Engineer: The target is an archaeal CYTH domain-containing protein: MALWDSLFRKNRQVPSKAHEFKWAAPEQRLTAPIDDAEKTIAALRREKAAFVSGGEFIDVIHAKEYGQGVFAYFIVRTEKKTQKESVLFDGYMIQENDRLGEEVVSSSTLMRDLEELGYRQSLAREVTEWRFTIGVLRAAVFEIEGFGKFLEVALPEAKTDKIRETQEAASKSLFKKLGLKQEDAVPTDAITLQLVTLLQQAEQAEAQPRQKRAPGEFKLGKG

The starting design is an 87-residue minibinder: SEEEEEELEKLRKEIKKGMKKLAEVDEMIEELLERRKERGASNSGFSPEEKEKFDKLFQQSREIQFKLIRLMLKSRKLERRMRRRRR

The predicted pose of the binder on its target:
Amino acid sequence: MALWDSLFRKNRQVPSKAHEFKWAAPEQRLTAPIDDAEKTIAALRREKAAFVSGGEFIDVIHAKEYGQGVFAYFIVRTEKKTQKESVLFDGYMIQENDRLGEEVVSSSTLMRDLEELGYRQSLAREVTEWRFTIGVLRAAVFEIEGFGKFLEVALPEAKTDKIRETQEAASKSLFKKLGLKQEDAVPTDAITLQLVTLLQQAEQAEAQPRQKRAPGEFKLGKG
Amino acid sequence: SEEEEEELEKLRKEIKKGMKKLAEVDEMIEELLERRKERGASNSGFSPEEKEKFDKLFQQSREIQFKLIRLMLKSRKLERRMRRRRR
């Protein structure tokens, strides 16, 4: 039995906190490409990061675009090994569908509700993720099929300039200890980076009128 | 039951109120983003005041949406329970 499966089982069912409305907007995220997930995870463990959760997932991202690369999104997530389905908003589990039953709203009904809120299916991805806490920071390692491998560091909302400076120093120190340059990071989460990339690809195709774009050239996120 | 029907109606009213509030907040967010777009690539983005307003509005939008989906889930669960009893 892989150590991964044991650790994942221990942390799998961390419940969402109903009163946490401090979602991703007040937190800063830095996402940087990495070469090797196992090496990065090993380095995080050497720095005493605590494992929170992880697994292999198929994510269907339902996004609402406000313009200029600003999105809100829900993740309809299926864990590959268990077929458990969950819905995530701003990193919090809204619903987990371990079994068919009375207590769980069907995915099709939920999708209809999301459409009423202005969301539409925008991206499907395969991802392997590991999530950690380290001091005041949260860190996540992702392997996203067909897109890349990343470290995402989340800096919580800072109420003072001194707290913000401390958190930024901790983030810079973490990147250095992991053998990474914080300057290579983008100030967004990995899903938004994927969505922006798709928008930029679509805009580039629209801006090239001299040559008709081949059908199927843009396939990611079109389900 | 009549108690379940009253609860469902209360949920539906609360959802409708939340949807209206969400539309108002989201419109303000979109307006701020449109103003930034109109300033073009030569501008640095939001002024400090605009950034603060955007962050507050975006947070409000997320909080309203979170509450709405929980209410919608609760209403759908109640609807399923009511249908099972009448089958």

Where do they meet?

Analyst: Two binder helices lie across target strands carrying Y66, F74 and F89, a helix carrying D113, E116 and L117, and nearby loops. All structures and binding changes here are computed, with none measured.

Engineer: What about the binder swap I69->L? The isoleucine, in the second helix, touches target F74, I94 and L110.

Analyst: The score cannot separate the two. Leucine holds on to F74 only, so the other contacts seem dispensable.

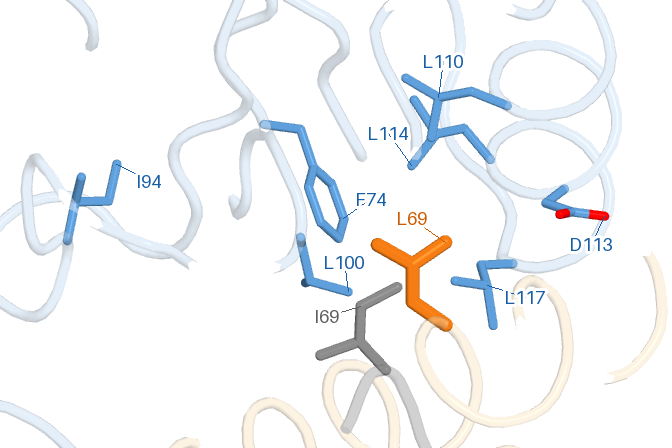
I69->L near target F74, I94 and L110, with the old side chain gray, the new one orange and target residues blue. These views use one predicted model apiece and draw its polar contacts as dashes; a bond that most other predictions lack is treated as absent in the text.

Engineer: And L33->T, Q59->E and Q65->Y? First-helix L33 rests on target Y66 and V70. In the second helix, Q59 grazes target W23, A25 and P26, while Q65 hydrogen-bonds to Y66 and Y119.

Analyst: This mutant is predicted to bind worse, and its pose shifts. Threonine only brushes Y66, glutamate finds no partner, and tyrosine meets F89 and Y119 without hydrogen bonds. Lost packing or crowding could be responsible.

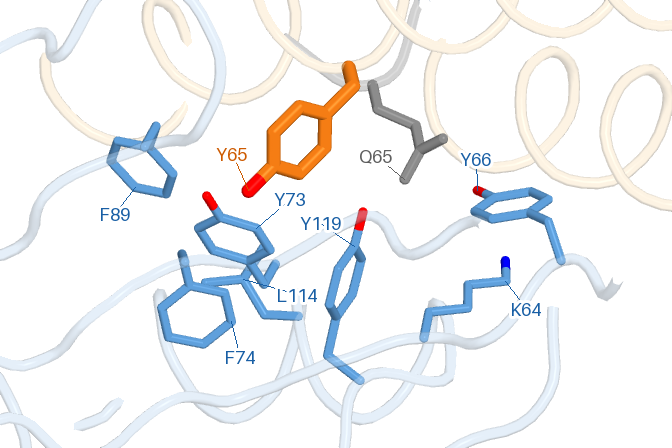
Q65->Y among target Y66, F89 and Y119.

Engineer: Suppose Q65->Y comes with I29->F and L68->F? I29 lies against target Y66, and L68 against L117.

Analyst: Predicted affinity decreases sharply. No reliable pose emerges, so there are no contacts to interpret. Three added rings may overfill the interface.

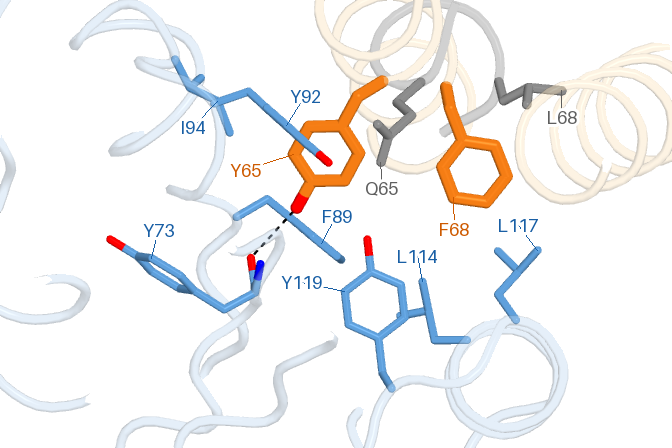
Q65->Y and L68->F with target F89, L117 and Y119.

Engineer: How about E30->F, R70->Q and M72->K? E30 skims target Y66, R70 has no steady partner, and M72 touches D113 and L117.

Analyst: The mutant is superior by the score and becomes the best design so far, carrying all three forward. Phenylalanine packs against Y66, and glutamine hydrogen-bonds to the target's H19 backbone. Lysine keeps methionine's contacts and adds a salt bridge to E116, plausibly suiting that acidic helix. No single swap can claim the gain.

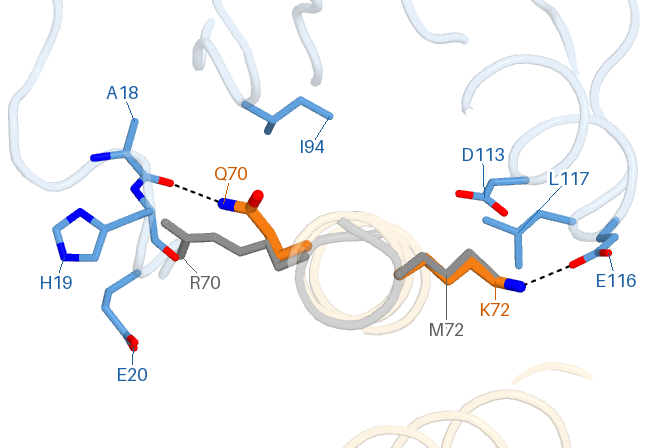
M72->K and R70->Q near target H19, D113 and E116.

Engineer: What if Q70->A replaces the glutamine that bonds to target H19?

Analyst: Predicted affinity holds steady. Alanine makes no lasting contact, suggesting that this bond contributes little.

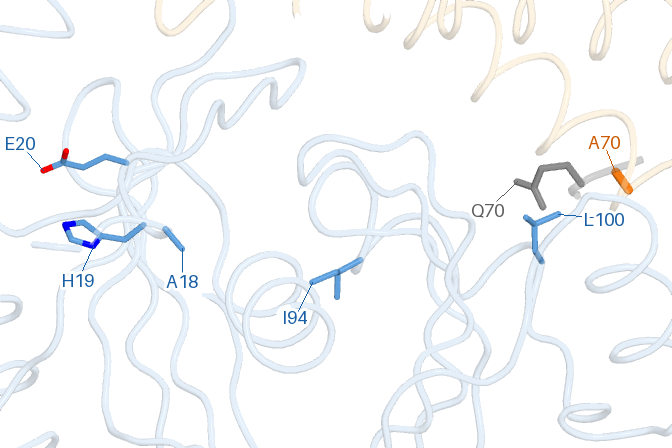
Q70->A beside target H19 and I94.

Engineer: And Q59->L? In the best design so far, Q59 rests on target P26.

Analyst: It is expected neither to help nor to hurt. Leucine loses that contact, which is probably peripheral.

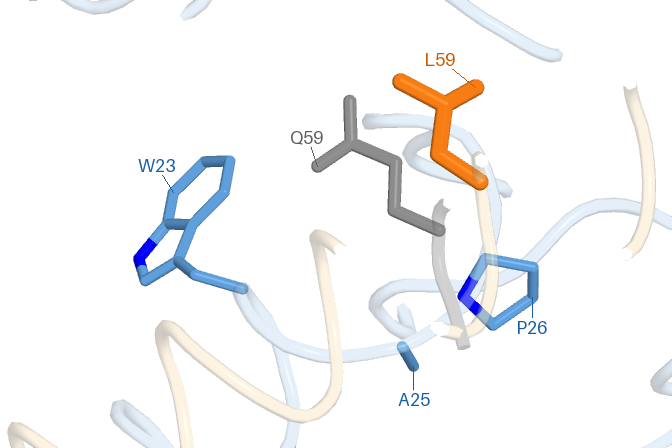
Q59->L with target W23, A25 and P26.

Engineer: Take L22->Y, F30->M and R81->K. L22 grazes target K64 and L117, F30 packs against Y66, and R81 brushes E103.

Analyst: The mutant is about as likely to bind, by the model, so it is not kept. Tyrosine hydrogen-bonds to K64 and the L117 backbone, methionine still meets Y66, and lysine has no partner. The pose shifts and binder S61 and Q65 lose their bonds to Y66, so gains and losses may cancel.

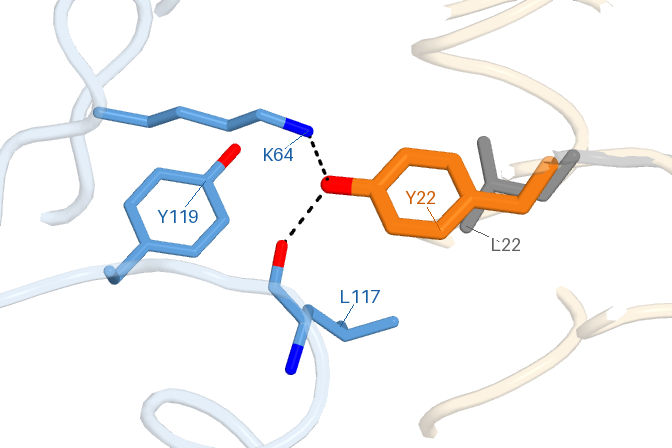
L22->Y near target K64 and L117, with the old binder laid onto the new pose.

Engineer: What about Q59->E, S61->N and Q65->M? Q59 touches target P26, S61 hydrogen-bonds to Y66, and Q65 to both Y66 and Y119.

Analyst: Together they are expected to hurt. Glutamate loses P26, while asparagine preserves the Y66 bond. Methionine trades hydrogen bonds for packing on F89, L114 and Y119. That may be a poor trade, though the other swaps could be responsible.

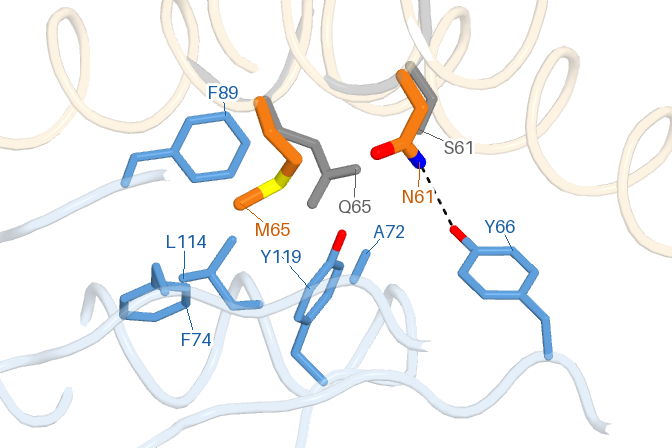
Q65->M and S61->N among target Y66, F89 and Y119, with the old binder overlaid on the new pose.

Engineer: And E63->D, where the glutamate leans on target W23?

Analyst: Predicted binding is essentially unchanged. The shorter aspartate no longer reaches W23, a contact that seems to matter little.

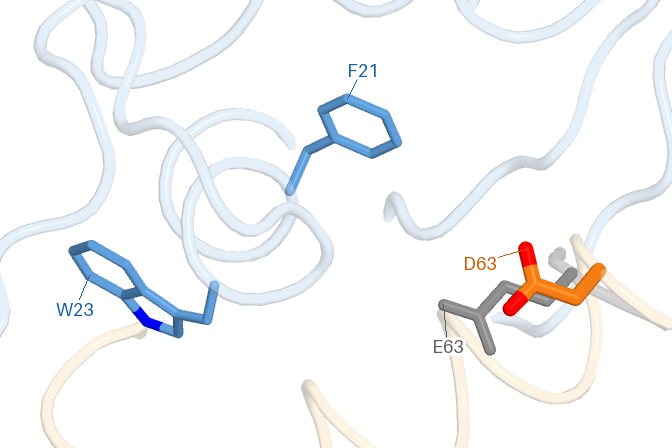
E63->D beside target F21 and W23.

Engineer: How do L33->I, Q65->I and R84->F fare? L33 packs against target Y66 and bonds through the backbone to Q68. Q65 bonds to Y66 and Y119, and R84 grazes E103.

Analyst: The mutant is far less likely to bind, by the model. Binder I33 touches Y66, G67, Q68 and V70, I65 meets F74 and Y119, and F84 finds nothing steady. The pose shifts, and binder F58, S61 and L68 lose contacts. Isoleucine branches close to the backbone and may fit awkwardly at 33 or 65.

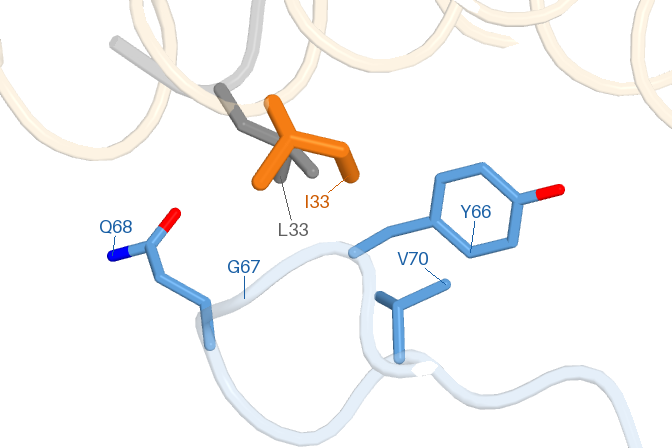
L33->I along target Y66, G67, Q68 and V70.

Engineer: Consider E34->L, F58->K and Q70->L. E34 brushes target Q68, F58 covers Y66 and V70, and Q70 bonds to the H19 backbone.

Analyst: This one is inferior by the score, with a shifted pose. The leucines only skim Q68 and I94, and lysine hardly reaches V70. Replacing a ring with a charge on this hydrophobic patch is a plausible cause, though it is not isolated.

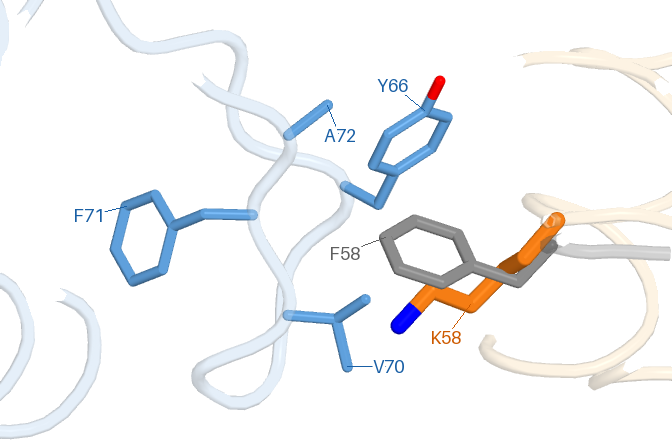
F58->K facing target Y66 and V70.

Engineer: What about F58->V, Q59->Y and R76->E? F58 covers target Y66 and V70, and Q59 touches P26. R76 packs on V105 and T109 and forms a salt bridge with D113, close to the like-charged R112.

Analyst: Predicted affinity decreases steeply. Valine keeps only Y66, and tyrosine hydrogen-bonds to target R12. Glutamate retains the packing but puts a negative charge beside D113. Repulsion and the missing ring may both contribute.

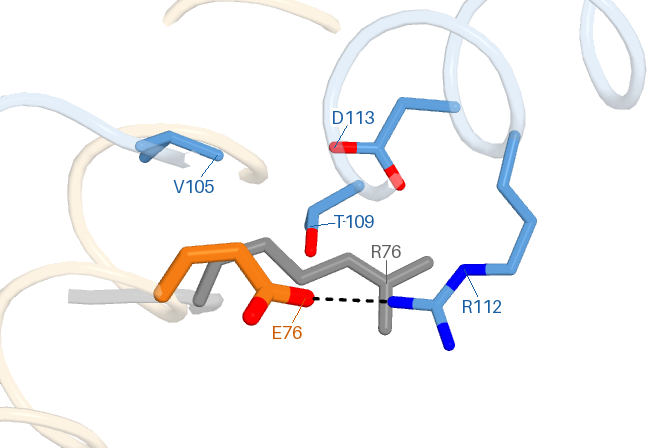
R76->E near target V105, T109, R112 and D113.

Engineer: And R76->S alone, replacing that same partner of target D113?

Analyst: The score is about level. Serine touches only V105, so the salt bridge appears optional, and losing it is unlikely to explain the previous drop by itself.

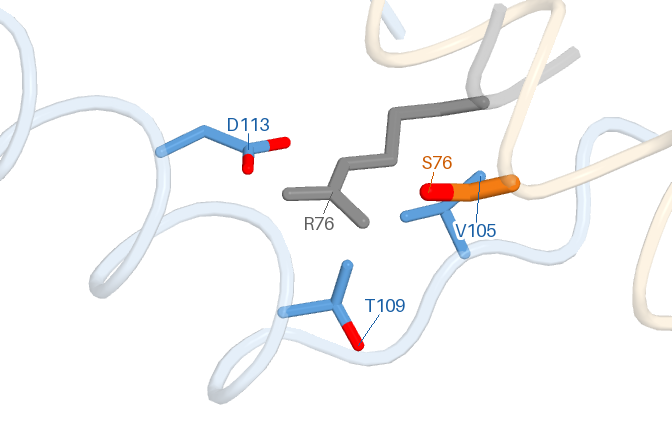
R76->S with target V105, T109 and D113.

Engineer: What does Q65->A do? The glutamine bonds to target Y66 and Y119 and packs against Y119.

Analyst: It is predicted to bind better and becomes the best design so far. Alanine gives up both bonds and sits against F74 and Y119, while binder L22 gains target L117 and binder F58 gains F71. A small, helix-friendly residue probably lets the surfaces settle together. That fits the poorer mutants with tyrosine, methionine or isoleucine here, although each carries other swaps.

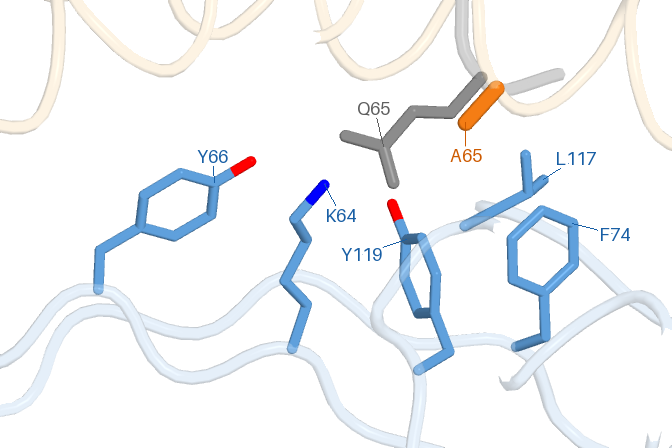
Q65->A among target Y66, F74 and Y119.

Engineer: Building on that, how about E63->W, F66->M and R80->I? E63 touches target W23, binder F66 contacts F21, W23, F89 and I94, and R80 grazes V104 and V105.

Analyst: Predicted affinity stays much the same. Tryptophan has no steady partner, methionine retains F89 and I94, and isoleucine meets E103. A new salt bridge from binder R81 to E103 may offset the lost aromatic contacts.

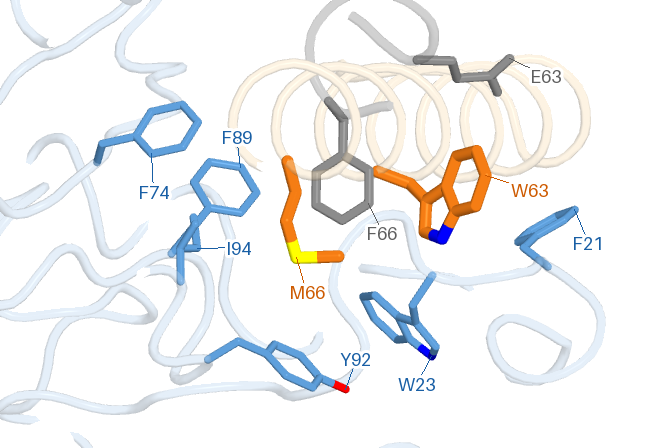
F66->M and E63->W near target F21, W23, F89 and I94.

Engineer: And R76->H? The arginine still touches target V105 and T109 and pairs with D113.

Analyst: The two are comparable by the score. Histidine keeps the packing and hydrogen-bonds to D113, consistent with this position needing no full positive charge.

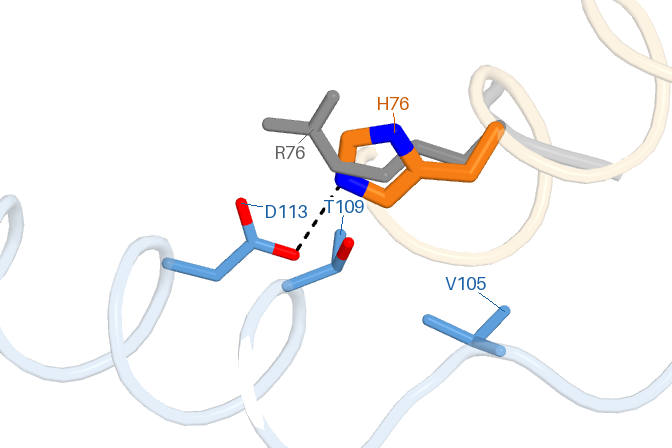
R76->H beside target V105, T109 and D113.

Engineer: What of K17->E, I29->V and E63->Q? K17 has no steady partner, I29 rests on target Y66, and E63 on W23.

Analyst: The model finds binding about equally likely. Glutamate only grazes target M1 and W4, while valine and glutamine preserve the old contacts, which probably explains the tie.

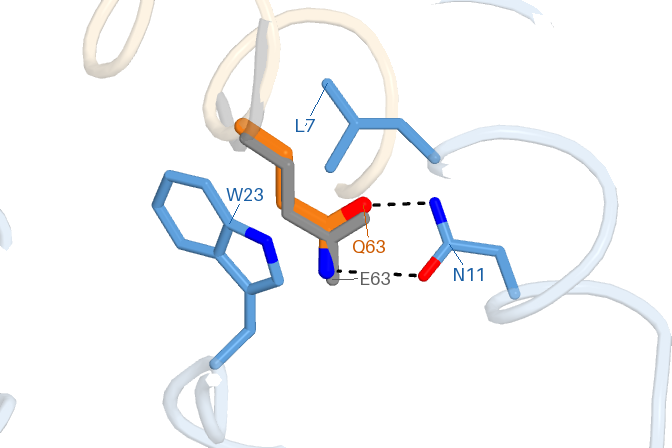
E63->Q near target W23, with the old binder laid onto the new pose.

Engineer: How does I69->L fare alongside binder A65? The isoleucine now touches target F74, D113, L114 and L117.

Analyst: No real change is expected. Leucine packs against F74, L110, L114 and L117, so either hydrophobic shape seems to fit.

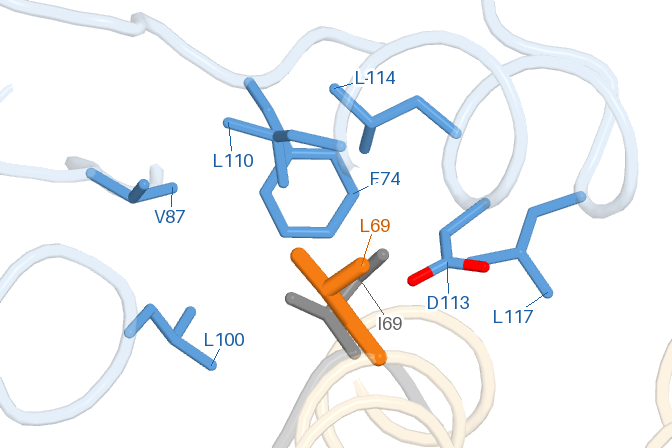
I69->L among target F74, L110, L114 and L117.

Engineer: Which design is best overall?

Analyst: The one carrying E30->F, Q65->A, R70->Q and M72->K. It is predicted to bind far better than the start, with a confidently modelled interface.

Its sequence is: SEEEEEELEKLRKEIKKGMKKLAEVDEMIFELLERRKERGASNSGFSPEEKEKFDKLFQQSREIAFKLIQLKLKSRKLERRMRRRRR

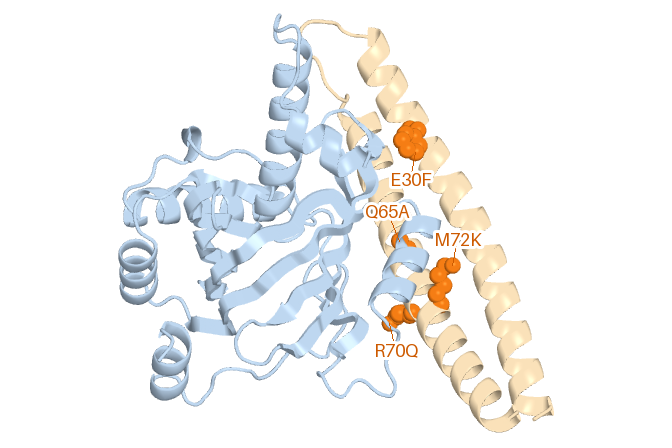
The final complex, with the target pale blue, the binder pale orange and side chains that differ from the start as orange spheres.

Engineer: So what does this target want from a binder?

Analyst: The predictions favor hydrophobic cover for target Y66 and V70, supplied by binder I29, F30, L33 and F58, with D26 and S61 hydrogen-bonding to Y66. They favor alanine at binder 65 against target F74 and Y119, isoleucine or leucine at 69, and a sizeable nonpolar residue at 66 against F89 and I94. Lysine at 72 complements target E116, although its gain comes bundled with two other swaps. Binder 59, 63 and 70 look tolerant, and 76 accepts arginine, histidine or serine. On the evidence of combined swaps, the predictions argue against bulk at 65, losing the ring at 58, and a negative charge at 76 beside target D113.